# Mutating a nanobody against UPF0235 protein ANT_18430

The target is the bacterial UPF0235 protein ANT_18430.

Target sequence: MSREKREFRLHDGKTGAAITVRVTPRASKNEIYEILDDGTVKIRLTAPPVEGKANEALIDFLSEVLDVPRTSLEIVAGETGRDKIVTVLNLDASTVQARILQHLS

Starting nanobody, numbered sequentially rather than by an antibody scheme: QWQLVESGGGLVQAGGSLRLSCTASGFTFSLNIMGWYRQTAGNEREWVAFIDTGGRTKYADSVKGRFTISRDNAKNTVYLQMNSLKPEDTAVYYCATIAKAGLFYELYWGQGTPVTVSS

Computed backbone of the complex, before any changes:
Amino acid sequence: MSREKREFRLHDGKTGAAITVRVTPRASKNEIYEILDDGTVKIRLTAPPVEGKANEALIDFLSEVLDVPRTSLEIVAGETGRDKIVTVLNLDASTVQARILQHLS
Amino acid sequence: QWQLVESGGGLVQAGGSLRLSCTASGFTFSLNIMGWYRQTAGNEREWVAFIDTGGRTKYADSVKGRFTISRDNAKNTVYLQMNSLKPEDTAVYYCATIAKAGLFYELYWGQGTPVTVSS
């Protein structure tokens, strides 16, 4: 049975999560290769280390991994750095974690 | 206990303006990224705007140049100034925040405030 008080703090039936990712560009393939003890998800992307290109590739990759539309994802912090916070709509945190782990190389 | 309370929604003619407010309690407002989302009937909730702790803003393409997000940390309040409104902006608007919950962040939002833009 759900925890009514915590789920009530979300104020509707929709869920959302966020993940911290660390991006390494110019890799040989797109992959999740490590999850750090603090929960940071380390991701390699083939995209060049050009800020807009890497961010677009990150969203495309996460859309595929999490099986959500691109419009469910947004980089809300760290757009210019290697460590970023990405919000995920319409998918709860436990499912996000499970899908990340399923794709860990 | 997290609490986000939106206000300022209503009915407005196309081309008009509205200012939405969201007052937060139960967390350290100045340390949280704040945002706005919206949901039209029969559709999924979509992102509109974010403002980070340093005041940096980001907008969805559909609202750029028309909407402005801002924050007043002394009042624990985030605002969405909506100008040049279009009928397609009709939605329930939700204030949102991101807070750490264990290893991952959770996205929280309020009950929403409805906005109707008539043609």

All structures and binding effects described here are computed, not measured.

## Round 1: Glu106→Gln and Leu107→Met

What happens when the binder's CDR3 loop receives Glu106→Gln and Leu107→Met?

Prediction: The modelled interface improves, and this becomes the running best. The starting design had no reliable placement on the target. Now Gln106 hydrogen-bonds to the backbone of target Gly16 and Ala93, while Met107 pairs its backbone with Gly16 and lies against target Ala17 and Leu89. A neutral amide and a flexible hydrophobic chain plausibly suit this patch.

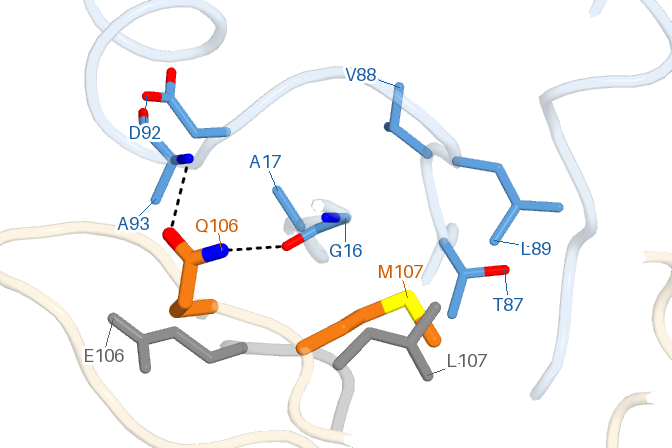
Leu107→Met and Glu106→Gln near target Gly16, Ala17, Leu89 and Ala93, with old side chains gray, new ones orange and target residues blue. Only one of the repeated predictions is pictured each time, with dashes for its possible hydrogen bonds; the text goes by what most predictions agree on, which may be fewer bonds.

## Round 2: Phe27→His

How does Phe27→His, a more polar ring in CDR1, fare?

Prediction: The modelled interface deteriorates, so Phe27 stays. Neither ring touches the target consistently, leaving the loss unexplained by contacts.

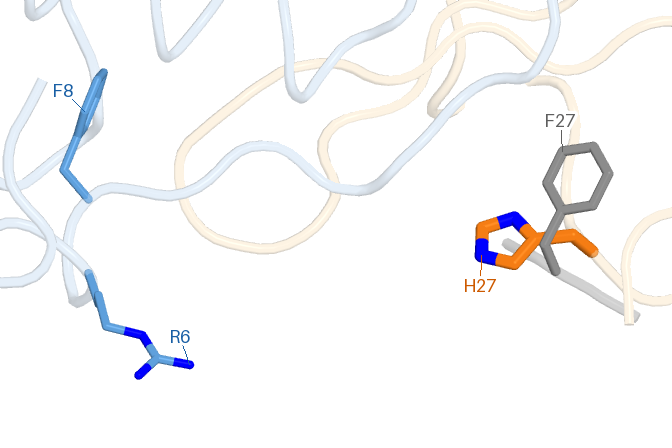
Phe27→His beside target Arg6 and Phe8.

## Round 3: Lys100→Arg and Gln106→Glu

What follows from pairing Lys100→Arg with Gln106→Glu in CDR3?

Prediction: The modelled interface deteriorates, and neither mutation is kept. Arg100 preserves lysine's hydrogen bond to the backbone of target Asp38. Glu106 still touches target Ala93 but loses both hydrogen bonds to the target backbone, perhaps because a carboxylate cannot donate them. Binder Gln111 also leaves target His11.

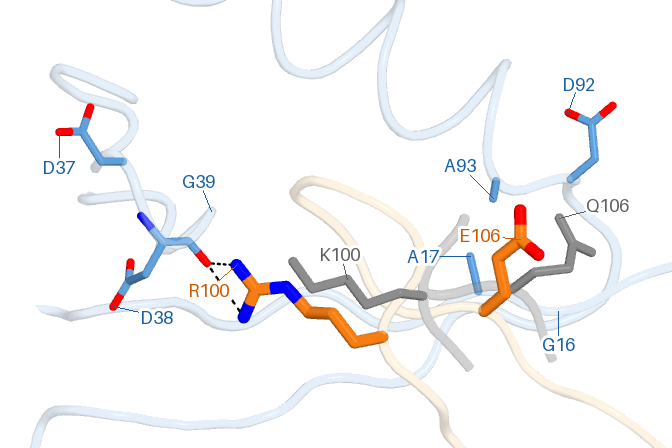
Gln106→Glu and Lys100→Arg with target Gly16, Asp38 and Ala93.

## Round 4: Lys58→Arg and Ile98→Leu

Do two conservative mutations, Lys58→Arg in CDR2 and Ile98→Leu in CDR3, matter?

Prediction: Together they improve the modelled interface and join the running best. Arg58 keeps the salt bridge to target Glu79 and trades lysine's links to Glu74 and Ile75 for packing against Val76 and Ala77. Binder Trp47 also reaches Val76, although Met107 loses target Leu89. Leu98 touches target Ala18 as isoleucine did. Broader packing around Val76 may help, but neither mutation is tested alone.

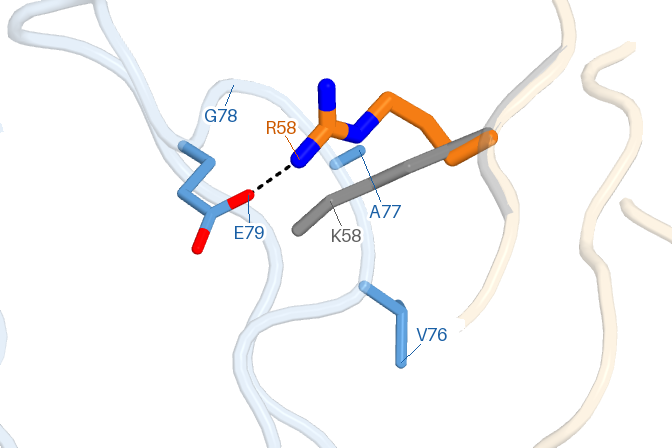
Lys58→Arg near target Val76, Ala77 and Glu79, with the old binder laid onto the new pose.

## Round 5: Phe104→Ile

What does Phe104→Ile do by removing an aromatic ring from CDR3?

Prediction: The modelled interface is essentially unchanged, and the running best retains Phe104. Both side chains contact target Ile19, Val96 and Gln97. Isoleucine gives up Val41 and Ile100 but adds Ala93, while binder Met107 regains target Leu89. This largely hydrophobic pocket appears to accept either shape here.

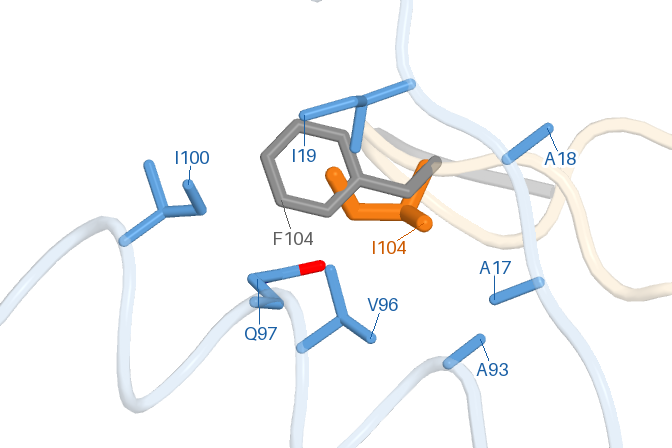
Phe104→Ile among target Ile19, Ala93, Val96, Gln97 and Ile100.

## Round 6: Tyr105→Gly

And if Tyr105→Gly removes the next side chain entirely?

Prediction: The modelled interface deteriorates sharply, so Tyr105 remains. Glycine keeps the backbone hydrogen bond with target Ala18 but loses tyrosine's packing against it. Its flexibility may also make this stretch harder to hold alongside the target strand.

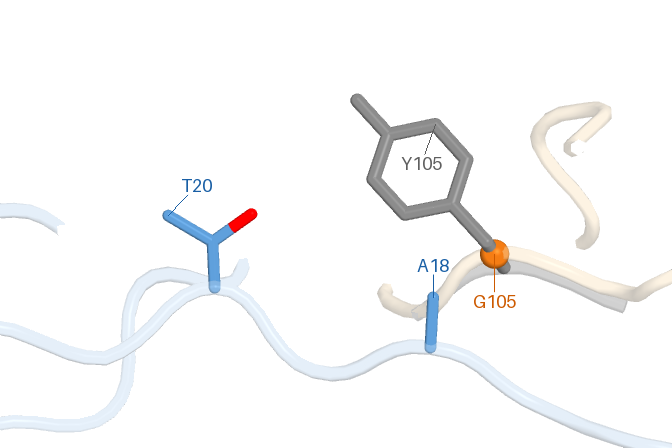
Tyr105→Gly beside target Ala18 and Thr20.

## Round 7: Leu98→Trp and Leu103→Asn

How does CDR3 respond to Leu98→Trp together with Leu103→Asn?

Prediction: The pair is discarded, as the modelled interface deteriorates greatly. Leu98 rested against target Ala18 and Leu103 against target Gly39; now the binder cannot be placed reliably. Tryptophan's bulk, asparagine's polarity or both could be responsible.

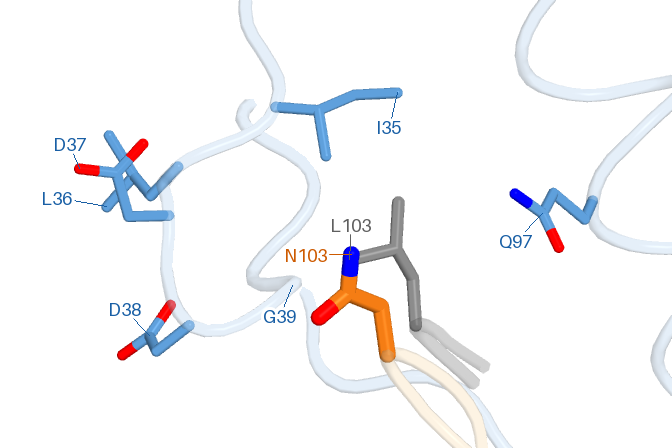
Leu103→Asn near target Ile35, Asp38 and Gly39.

## Round 8: Gln106→Val and Met107→Gln

What if Gln106→Val and Met107→Gln reverse the order of polar and hydrophobic side chains?

Prediction: A large deterioration of the modelled interface follows, and the running best stands. No dependable binding arrangement emerges. Valine cannot make glutamine's side-chain hydrogen bonds to target Gly16 and Ala93, and a polar Gln107 may poorly replace methionine against target Gly16 and Thr87.

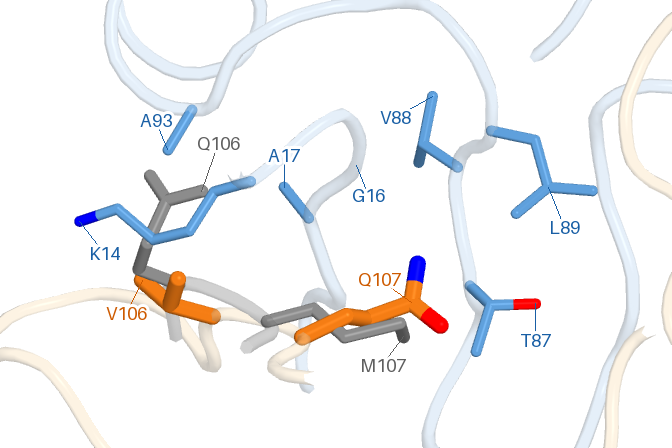
Met107→Gln and Gln106→Val with target Gly16, Thr87, Leu89 and Ala93.

## Round 9: Thr57→Ala and Gln106→Glu

Where does Thr57→Ala in CDR2 lead when combined with Gln106→Glu?

Prediction: The modelled interface deteriorates, and both are dropped. Binder position 57 has no lasting target contact either way. Glu106 only grazes target Gly16 and Ala93, where glutamine made hydrogen bonds, although binder Trp109 gains contact with target Leu10. As in round 3, the lost amide is a likely cause.

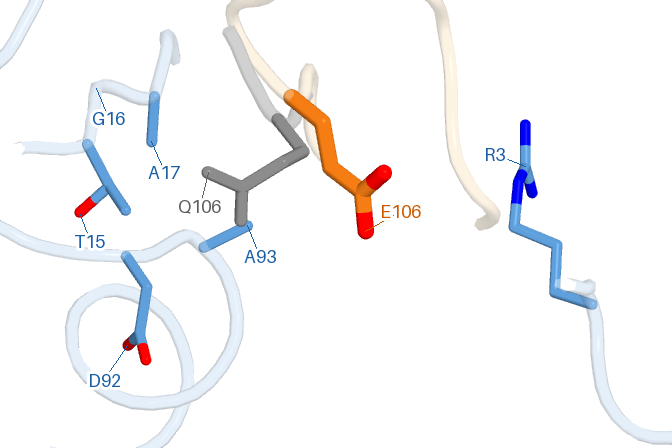
Gln106→Glu near target Thr15, Gly16, Asp92 and Ala93.

## Round 10: Ile33→Pro

What comes of Ile33→Pro, which constrains the CDR1 backbone?

Prediction: The modelled interface improves greatly, and Pro33 enters the running best. Isoleucine merely brushed target Ile85, and proline makes no persistent contact, so direct interactions do not explain the gain. Elsewhere, binder Phe50 gains target Ala77 and Met107 recovers target Leu89. Proline may shape the loop in a way that seats other residues better.

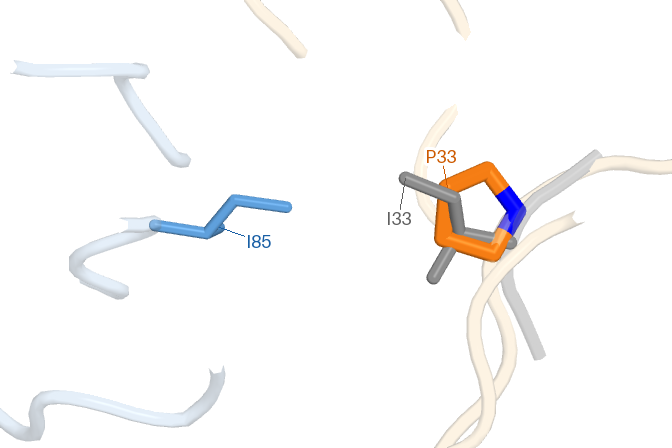
Ile33→Pro beside target Ile85.

## Round 11: Gln106→Glu and Met107→Leu

With Pro33 present, what is the effect of restoring two starting residues through Gln106→Glu and Met107→Leu?

Prediction: The modelled interface deteriorates, so the reversal is set aside. Glu106 loses the hydrogen bonds to target Thr15, Gly16 and Ala93. Leu107 maintains backbone pairing with Gly16 but no longer reaches target Ala17 or Leu89, suggesting that methionine's longer, unbranched chain fits better.

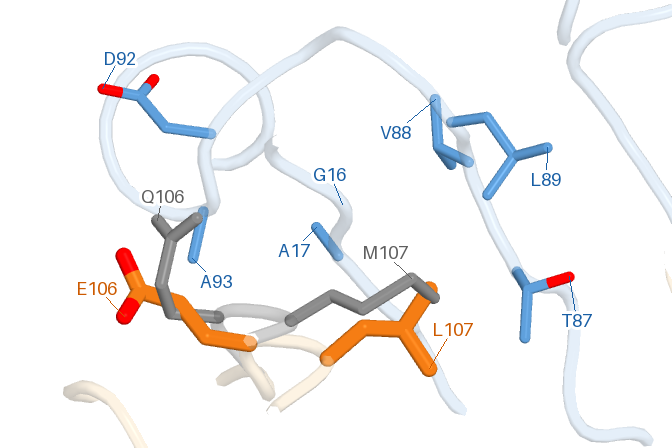
Met107→Leu and Gln106→Glu with target Gly16, Ala17, Leu89 and Ala93.

## Round 12: Asn32→Val and Phe104→Ile

How does Phe104→Ile fare alongside Asn32→Val in CDR1?

Prediction: This time the modelled interface deteriorates sharply, and neither is adopted. Ile104 repeats its round 5 contacts, and binder position 32 has no stable target contact before or after. Binder Leu103 gains a backbone hydrogen bond to target Gln97, while Gln106 loses its bond to target Thr15. Isoleucine's earlier neutrality casts suspicion on Val32, though Pro33 has since changed the background.

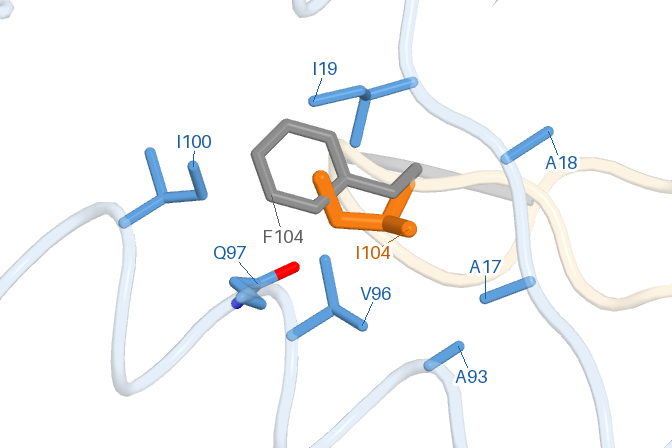
Phe104→Ile with target Ile19, Ala93, Val96 and Gln97.

## Round 13: Met107→Arg

What happens when Met107→Arg exchanges one long side chain for another?

Prediction: The modelled interface deteriorates severely, and Met107 stays. Methionine nestled against target Gly16, Ala17, Thr87 and Leu89, whereas the arginine variant has no trustworthy placement. Burying a charge on this mostly nonpolar patch is probably costly.

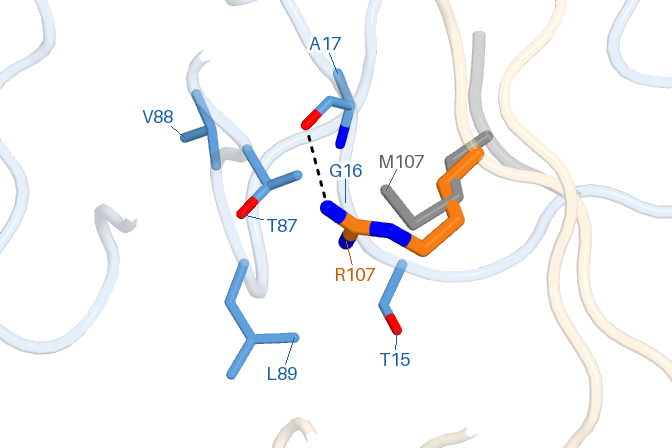
Met107→Arg near target Gly16, Ala17, Thr87 and Leu89.

## Round 14: Phe104→Leu and Tyr105→Met

What if Phe104→Leu and Tyr105→Met replace two neighbouring rings?

Prediction: The running best holds, because the modelled interface deteriorates greatly. Leu104 retains target Val96 and Gln97 but loses Ile19, Val41 and Ile100. Met105 preserves both packing and backbone pairing with target Ala18. An underfilled pocket is a plausible cause, though the missing tyrosine ring may also matter.

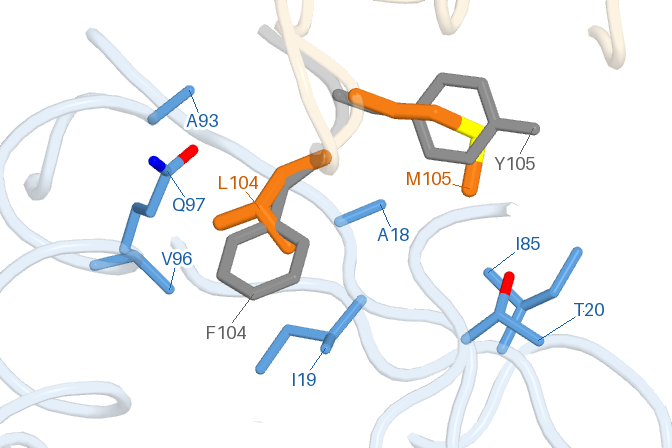
Phe104→Leu and Tyr105→Met with target Ala18, Ile19, Val96 and Gln97.

## Round 15: Phe27→Ile and Met107→Ser

How do Phe27→Ile in CDR1 and Met107→Ser in CDR3 work out?

Prediction: The modelled interface deteriorates steeply, and both are abandoned. In the running best, Phe27 now touches target Phe8 and Met107 covers the patch around target Leu89. The variant cannot be positioned with confidence, possibly because serine is too small and polar, or because the aromatic contact is lost.

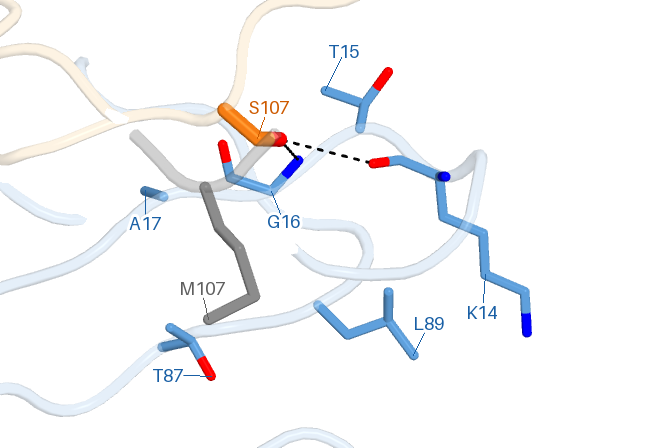
Met107→Ser near target Gly16, Ala17, Thr87 and Leu89.

## Round 16: Tyr105→Gly and Met107→Leu

What results from combining Tyr105→Gly with Met107→Leu?

Prediction: The modelled interface deteriorates sharply, so neither carries forward. Both backbone hydrogen bonds survive, but packing against target Ala18, Ala17, Thr87 and Leu89 disappears. Binder Trp2 and Tyr108 also lose their packing against target Phe8, and Lys100 its bond to target Asp38. As in round 6, backbone pairing alone seems insufficient.

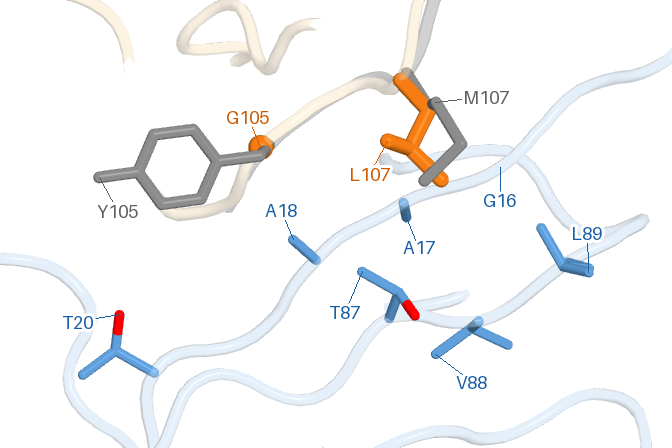
Met107→Leu and Tyr105→Gly with target Gly16, Ala18, Thr87 and Leu89.

## What this target wants from a binder

The overall best design comes from round 10 and carries Ile33→Pro, Lys58→Arg, Ile98→Leu, Glu106→Gln and Leu107→Met. Its modelled interface is confidently predicted and greatly improved over the start.

Final sequence: QWQLVESGGGLVQAGGSLRLSCTASGFTFSLNPMGWYRQTAGNEREWVAFIDTGGRTRYADSVKGRFTISRDNAKNTVYLQMNSLKPEDTAVYYCATLAKAGLFYQMYWGQGTPVTVSS

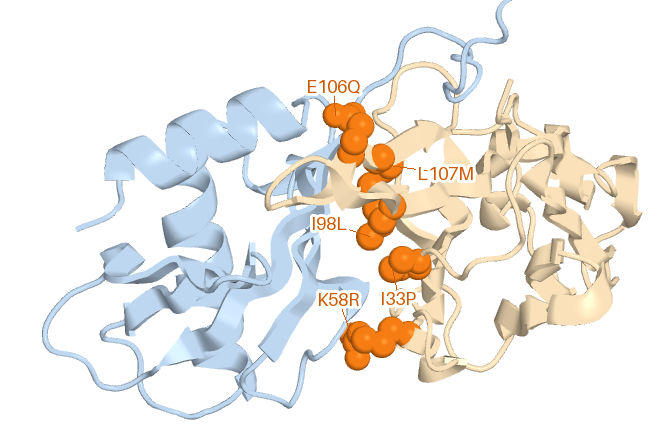
The final complex, with the target pale blue, the binder pale orange and side chains that differ from the start as orange spheres.

The predictions favor a CDR3 that pairs its backbone with target Gly16 and Ala18 and supports that pairing with fitted side chains. Binder position 104 suits a hydrophobic residue reaching target Ile19: phenylalanine, or isoleucine in one background. Position 105 suits tyrosine against target Ala18, 106 a neutral hydrogen-bonding glutamine, and 107 a methionine extending to target Leu89.

They also favor Pro33, probably for loop shape, and Arg58, which bridges to target Glu79, together with Leu98. Untested framework residues extend the modelled interface: binder Trp2 pairs with the backbone of target Glu7 and Arg9, while binder Glu44 and Arg45 form salt bridges with target Lys14 and Asp12, respectively.

The predictions argue against His27, Gly105 and Arg107 in the binder, each tested alone, and against Glu106, which loses in every combination tried. Val32, Trp98 with Asn103, Leu104 with Met105, Val106 with Gln107, and Ile27 with Ser107 also look unfavorable, though that evidence comes only from paired mutations.